The starting design is a 63-residue minibinder that lays a four-stranded sheet and a helix against region 4 of a Sigma-70 protein from Streptosporangiaceae.

Target sequence: MQDPHLLHIAPAPRLDGRQAARVGASNTAKEIADYAAGLVPTTDDRNALPGEFLDRAARLRVMAAELLHRAVTVELMRGTTWDTIAARLRLTVEAARRQFEHCDLTDMADTDGTHGVWAVLAETCVSPVPGSCGPDPGRVALQLDDWHTAYSTAQPDTAGAPPPRNPVTIGL

Starting binder sequence: SKEFLFEDDDYKVYAEPDEDDEMLYRIYIYRQGDDRPYVSFLMLKGIFLEFREKLKELQKELN

Modelled complex:
């Protein structure tokens, strides 16, 4: 008999590269939503330091640009051609390839600020890679199911239909 | 047009301005011996200038 507390936690799905890239895009979008929601209230505005609203908006600009990069990866992995991607971005194929080609982000230990360039990056930037899922993108997908379900039930106009069960993992 | 920024035993670091957004730079970090980036990501230009200067100081300490 398994530990009852372990049965309370759904097993994380094992994801291939296409699925992991798709979850990375969802996770970046969730981070954008959470960060943007933090900008809506004005209750502490009188305590804001000079430039603080610019810094917050600039962070969203970076996060949106990273989401675009992840969207290109998702398109490529589902078979969309570079010709189509370049046309949609209003770039040449050469420019689109140069700008959006990258490696998998699978080694998170080096990004913890313990070594050389990673230490400098940590001193300079708070968040080195927006939307990174780390070593277990299947676990992140389950967390995003919960996040989106909570988000959907909080919306006043969602009363017409129940939210989908497992809205992130079901379509992978 | 990538600018070389830094190298140690494990990594090479390059950067270039983002073609779509002049306020952004894209950073590329390669593992030694690899032809393709290990990671790449975007950085605001002001933050990039500080990052580049800190890498120059680290490079001097290693050389």

The binder's helix and nearby strands cover a hydrophobic patch formed by target Val117, Trp118, Val120 and Leu121. Strands 3 and 4 also meet the target helix carrying Ala65 and His69, while an acidic binder loop reaches target Arg61, Arg98 and Gln99. All structures and binding effects here come from computation, not experiment. Each trial makes one or two swaps in the incumbent, the best binder so far, and is compared with it.

Trial 1. Binder Arg31, on strand 3, has no lasting target contact, and Leu58, in the helix, rests on target Gly116. Should R31D with L58W be considered a gain-of-binding variant?

Result: No, it is predicted to lose binding. The variant cannot be placed reliably on the target. Tryptophan may be too bulky beside Gly116, but either swap could be responsible.

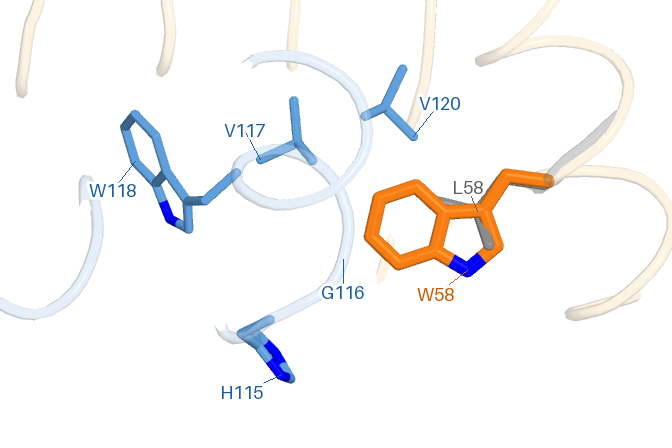
L58W, overlaid on the incumbent's pose, with the old side chain gray, the new one orange, and target residues including Gly116 and Val120 blue. Only one of the repeated predictions is pictured each time, with dashes for its possible hydrogen bonds; the text goes by what most predictions agree on, which may be fewer bonds.

Trial 2. Binder Phe6, on strand 1, touches target Val117, and Leu42, on strand 4, touches target Ala65. What is the expected affinity change for F6V with L42V?

Result: A decrease. No dependable pose emerges, perhaps because shortening both side chains leaves hydrophobic surface uncovered.

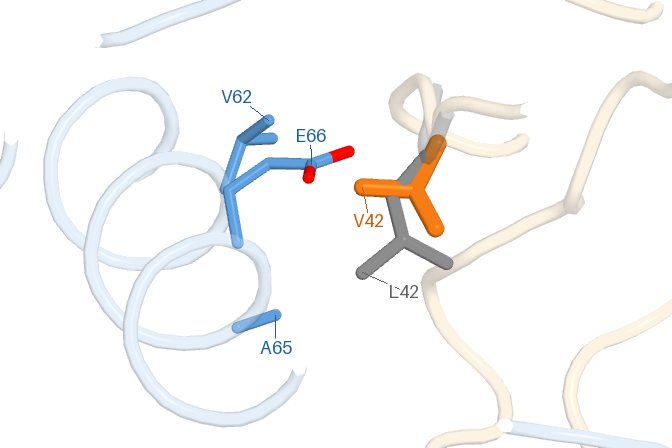
L42V, overlaid on the incumbent's pose, near target Val62, Ala65 and Glu66.

Trial 3. Binder loop residue Asp21 forms a salt bridge with target Arg61, and helix residue Leu55 lies against target Val117 and Val120. Any binding benefit from D21E with L55F?

Result: None. The pair is a predicted liability, and the starting design remains the incumbent. The variant's placement is uncertain, though both swaps add size where the fit may already be close.

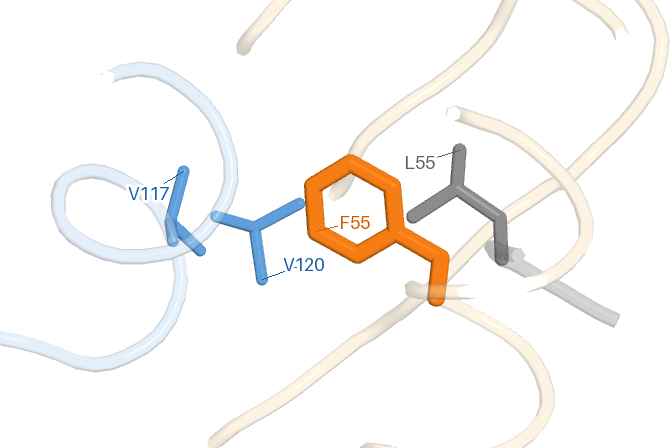
L55F beside target Val117 and Val120.

Trial 4. Binder Asp20, in the acidic loop, only grazes target Gln99. Should D20V be considered a gain-of-binding variant?

Result: Yes, it is predicted to gain binding and becomes the incumbent. Val20 nestles against target Leu68 and Phe100, and the neighbouring binder backbone gains a hydrogen bond to target Gln99. This nonpolar patch probably suits valine better than a carboxylate, which is costly to strip of water.

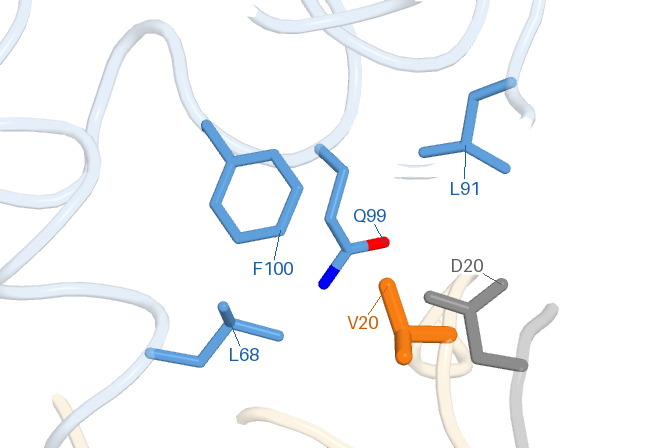
D20V among target Leu68, Leu91, Gln99 and Phe100.

Trial 5. Binder Met43, on strand 4, leans on target Val126. What is the expected affinity change for M43Q?

Result: None to speak of, so Met43 stays. Glutamine merely brushes target Val62, Cys125 and Val126, suggesting that the methionine contact contributes little.

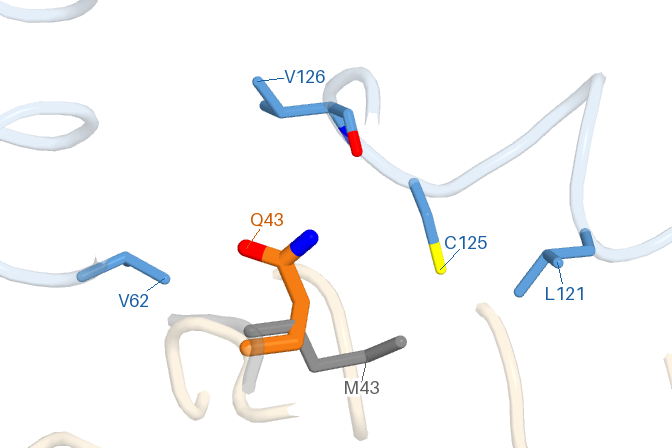
M43Q near target Val62, Cys125 and Val126.

Trial 6. In the incumbent, Leu42 sits against target Ala65 and Glu66. Any binding benefit from L42F?

Result: Yes, a predicted benefit, and the swap is kept. Phe42 retains both contacts and adds target His69. The broad ring likely covers more of this helix face than leucine can.

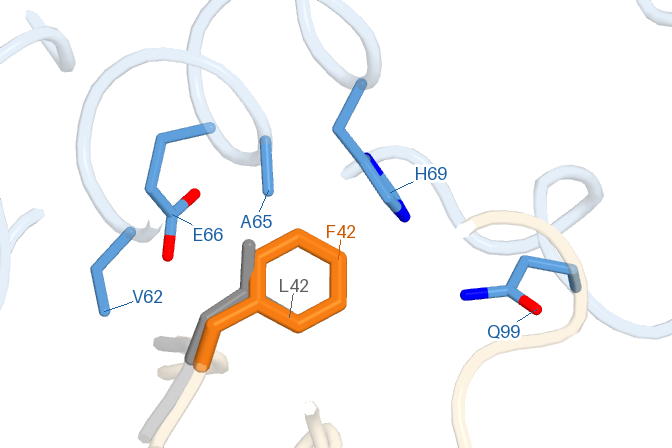
L42F against target Ala65, Glu66 and His69.

Trial 7. Binder Glu19 touches target Leu91, Ala95 and Gln99 and forms a salt bridge with target Arg98, while binder Val20 meets target Leu68 and Phe100. Should E19Q with V20F be considered a gain-of-binding variant?

Result: Yes, it gains modelled binding, and both swaps carry forward. Gln19 gives up the salt bridge but hydrogen-bonds to target Gln99, and Phe20 spans target Leu68, Leu91, Gln99 and Phe100. Fuller coverage of that patch is a plausible reason, although neither swap is tested alone.

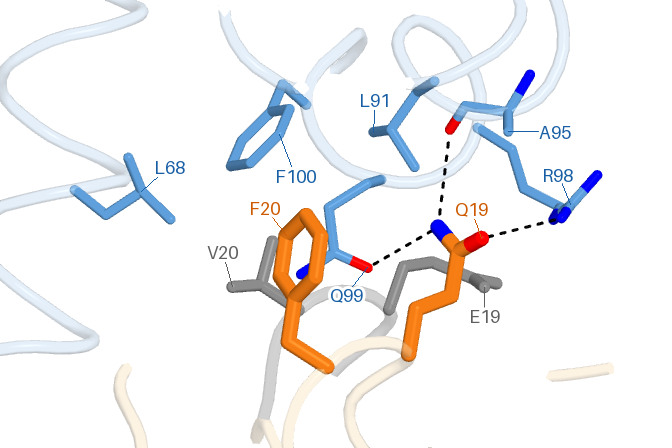
E19Q and V20F with target Leu68, Leu91, Arg98, Gln99 and Phe100.

Trial 8. On binder strand 3, Arg26 forms a salt bridge with target Glu66 and lies along target His69, while Ile29 touches target Trp118. What is the expected affinity change for R26S with I29S?

Result: A large decrease. The binder has no well-defined placement. Serine is probably too short and polar to replace either the charge pairing or the hydrophobic contact.

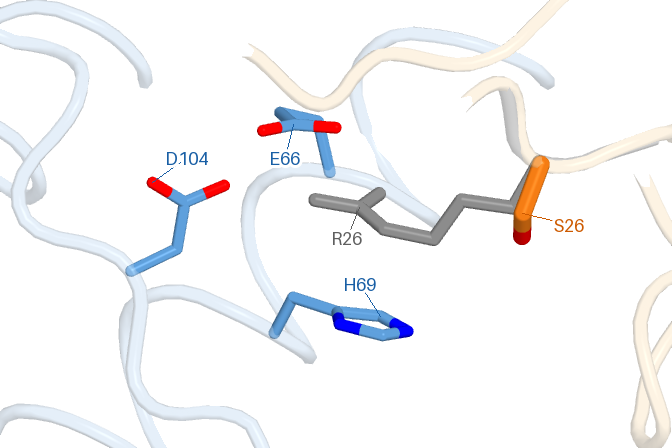
R26S, overlaid on the incumbent's pose, near target Glu66, His69 and Asp104.

Trial 9. Binder Ser40, on strand 4, makes only glancing contact with target Glu66 and Thr106. Any binding benefit from S40A?

Result: Yes, a predicted benefit, making this the incumbent. Ala40 just skims target Leu105, so its own contacts explain little. Removing the hydroxyl may let the binder settle closer, since its Asp21, Pro37 and Ile47 gain packing against target Arg61, Leu105 and Thr124, respectively.

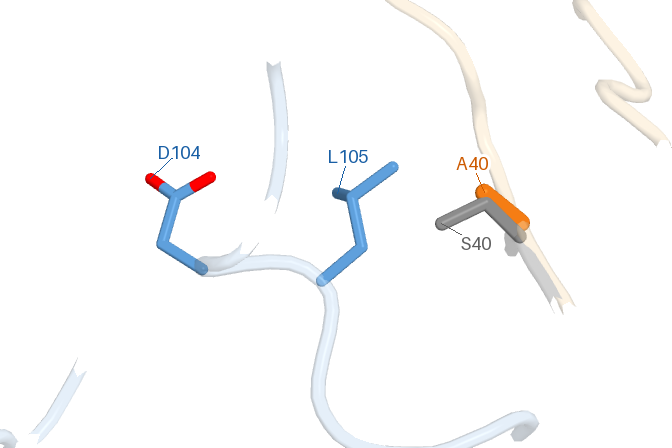
S40A beside target Asp104 and Leu105.

Trial 10. Binder Phe6 rests on target Val117, and Leu24, on strand 3, lightly contacts target Arg61, Val62 and Ala65. Should F6I with L24I be considered a gain-of-binding variant?

Result: No, predicted binding falls sharply. With no reliable pose, the cause is unclear. Both swaps stay hydrophobic, which suggests that shape matters in at least one position.

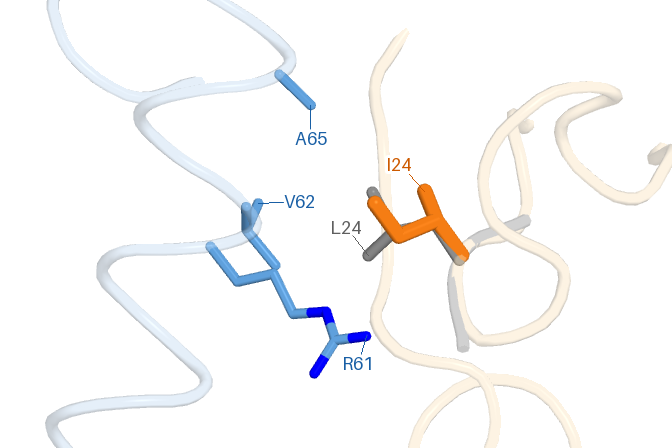
L24I, overlaid on the incumbent's pose, near target Arg61, Val62 and Ala65.

Trial 11. Binder Tyr11, on strand 2, covers target Val117 and Trp118, and Ala40 sits at the edge of target Leu105. What is the expected affinity change for Y11L with A40L?

Result: A large decrease. Leu11 meets target His115 instead, Leu40 presses on target Leu105, and binder Arg26 loses target Glu66 and His69. The missing ring, crowding at position 40, or both may shift the sheet.

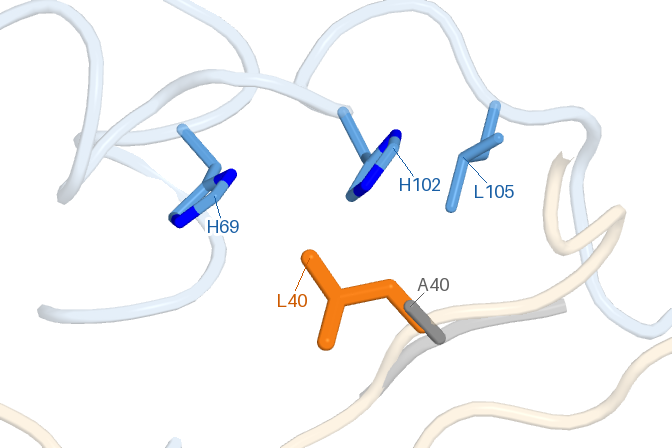
A40L among target His69, His102 and Leu105.

Trial 12. Binder Phe42 lies across target Ala65, Glu66 and His69. Any binding benefit from F42Q?

Result: None. It is a severe predicted liability. Glutamine still touches target Ala65 and hydrogen-bonds to His69, but binder Arg26 loses its salt bridge. The new polar contact apparently cannot replace the ring's packing.

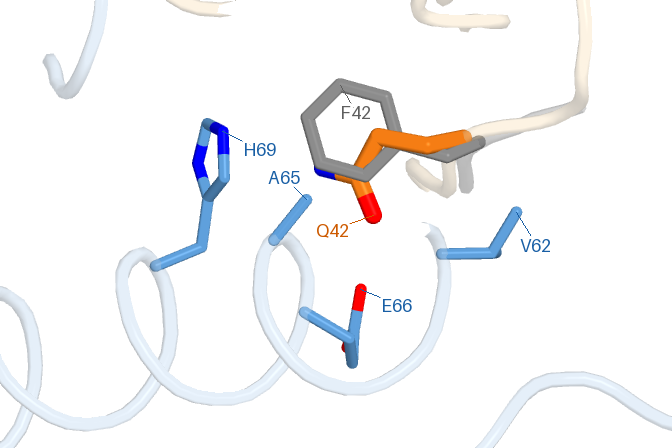
F42Q against target Ala65, Glu66 and His69.

Trial 13. Binder loop residue Asp18 hydrogen-bonds to target Gln99, and Tyr28, on strand 3, touches target His102. Should D18Y with Y28F be considered a gain-of-binding variant?

Result: No, the predicted effect is neutral, and neither swap is kept. Tyr18 packs and hydrogen-bonds with target His69 and Gln99, and Phe28 still meets target His102. Losses elsewhere, including binder Arg26's salt bridge, may offset the added contacts.

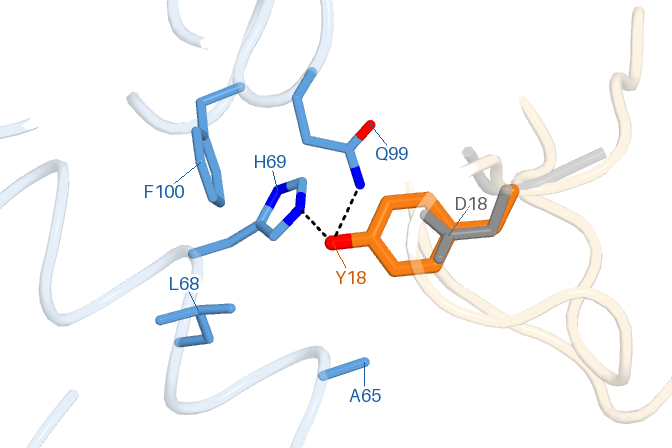
D18Y near target His69 and Gln99.

Trial 14. Binder Phe41, on strand 4, tucks among target Met108, Leu121, Pro128 and Val129. What is the expected affinity change for F41W?

Result: A decrease. Tryptophan adds a hydrogen bond to the backbone of target Pro128 but loses target Met108, and binder Val39 parts from target Trp118. The larger ring probably fits this pocket less well.

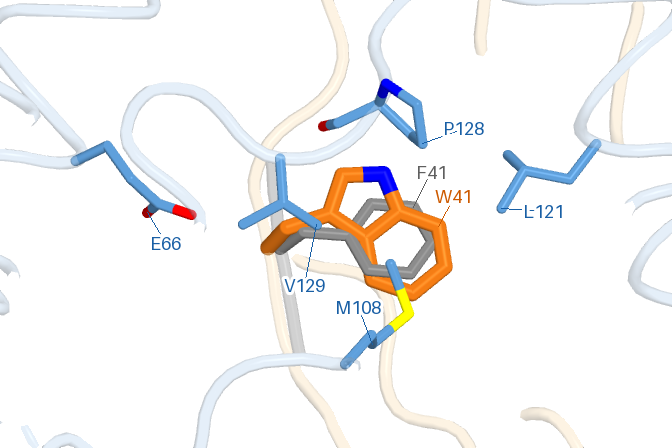
F41W among target Met108, Leu121, Pro128 and Val129.

Trial 15. Binder Phe20 covers the patch around target Leu68 and Phe100, and Arg26 engages target Glu66 and His69. Any binding benefit from F20S with R26H?

Result: None. The pair is a major predicted liability. Ser20 scarcely reaches target Gln99, and His26 only grazes target His69 and Gln99. Lost nonpolar burial and lost charge pairing may both contribute.

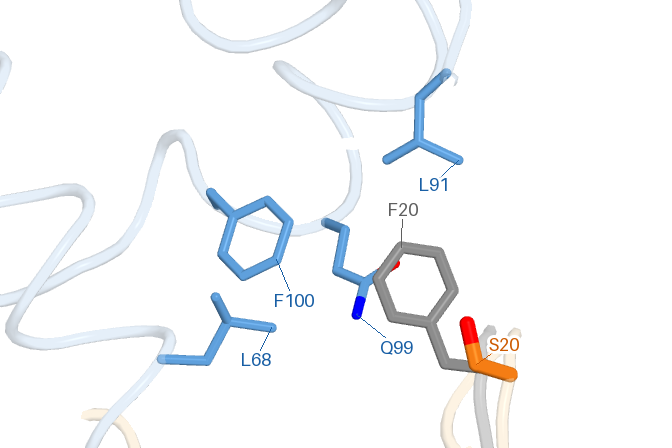
F20S with target Leu68, Leu91, Gln99 and Phe100.

Trial 16. Binder Arg52, in the helix, makes no consistent contact with the target. Should R52K be considered a gain-of-binding variant?

Result: No, computed binding is about the same, and Arg52 stays. Lysine keeps the charge and likewise finds no steady partner, which probably explains the tie.

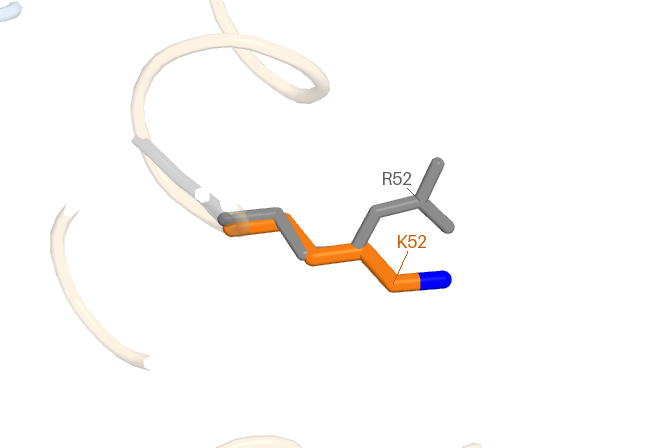
R52K, with no target residue near enough to show.

Trial 17. Binder Gln19, in the loop, rests against target Gln99. What is the expected affinity change for Q19Y?

Result: None to speak of, so the incumbent stands. Tyrosine keeps that contact and also reaches target Leu91, perhaps adding little because binder Phe20 already touches it.

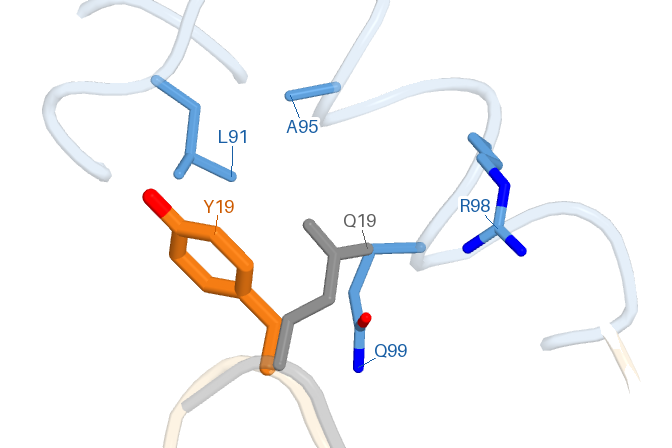
Q19Y near target Leu91, Ala95, Arg98 and Gln99.

Trial 18. Binder Phe20 contacts target Leu68, Leu91, Gln99 and Phe100, while binder Phe42 contacts target Ala65, Glu66 and His69. Any binding benefit from F20D with F42L?

Result: None. Restoring these starting residues is a large predicted liability. Asp20 only brushes target Gln99, and Leu42 retains just target Ala65, consistent with the rings serving as anchors.

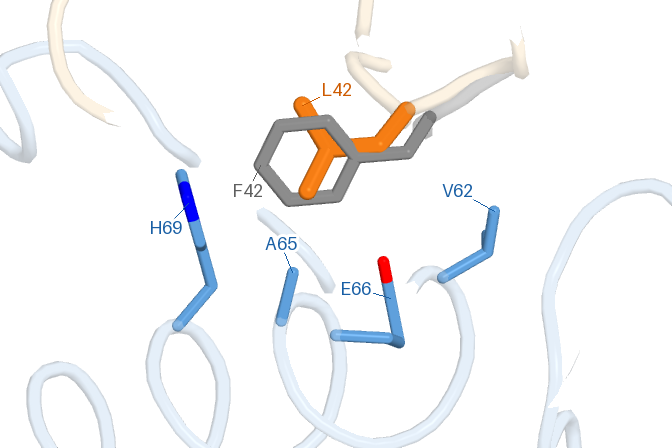
F42L beside target Ala65, Glu66 and His69.

The best design overall comes from trial 9. It carries E19Q, D20F, S40A and L42F, has a confidently modelled interface, and is predicted to bind far better than the start.

Final binder sequence: SKEFLFEDDDYKVYAEPDQFDEMLYRIYIYRQGDDRPYVAFFMLKGIFLEFREKLKELQKELN

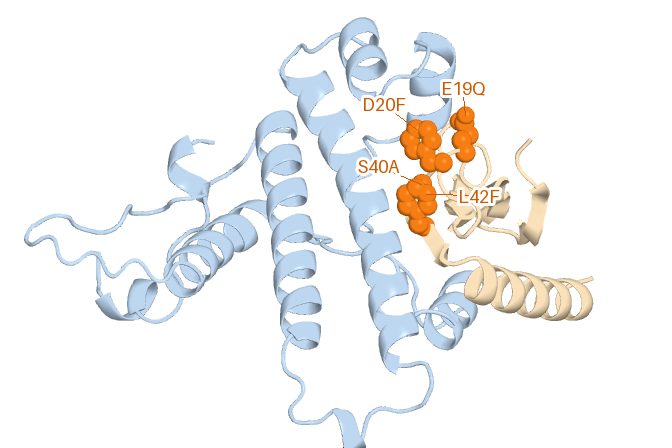
The final complex, with the target pale blue, the binder pale orange, and side chains that differ from the start as orange spheres.

What does this target want from a binder? The predictions favor broad nonpolar contact: phenylalanine at binder position 20 against target Leu68, Leu91 and Phe100, at 42 across target Ala65, Glu66 and His69, and at 41 in the pocket by target Met108 and Leu121. They also favor a small, nonpolar alanine at 40.

On the less certain evidence of paired swaps, they favor keeping binder Arg26 opposite target Glu66, and binder Phe6, Tyr11, Ile29, Leu55 and Leu58 on the surface around target Val117 and Trp118. Binder positions 19, 43 and 52 tolerate the single swaps tried. The predictions argue against polar residues at 20 or 42, tryptophan at 41, and trading close packing for an extra hydrogen bond.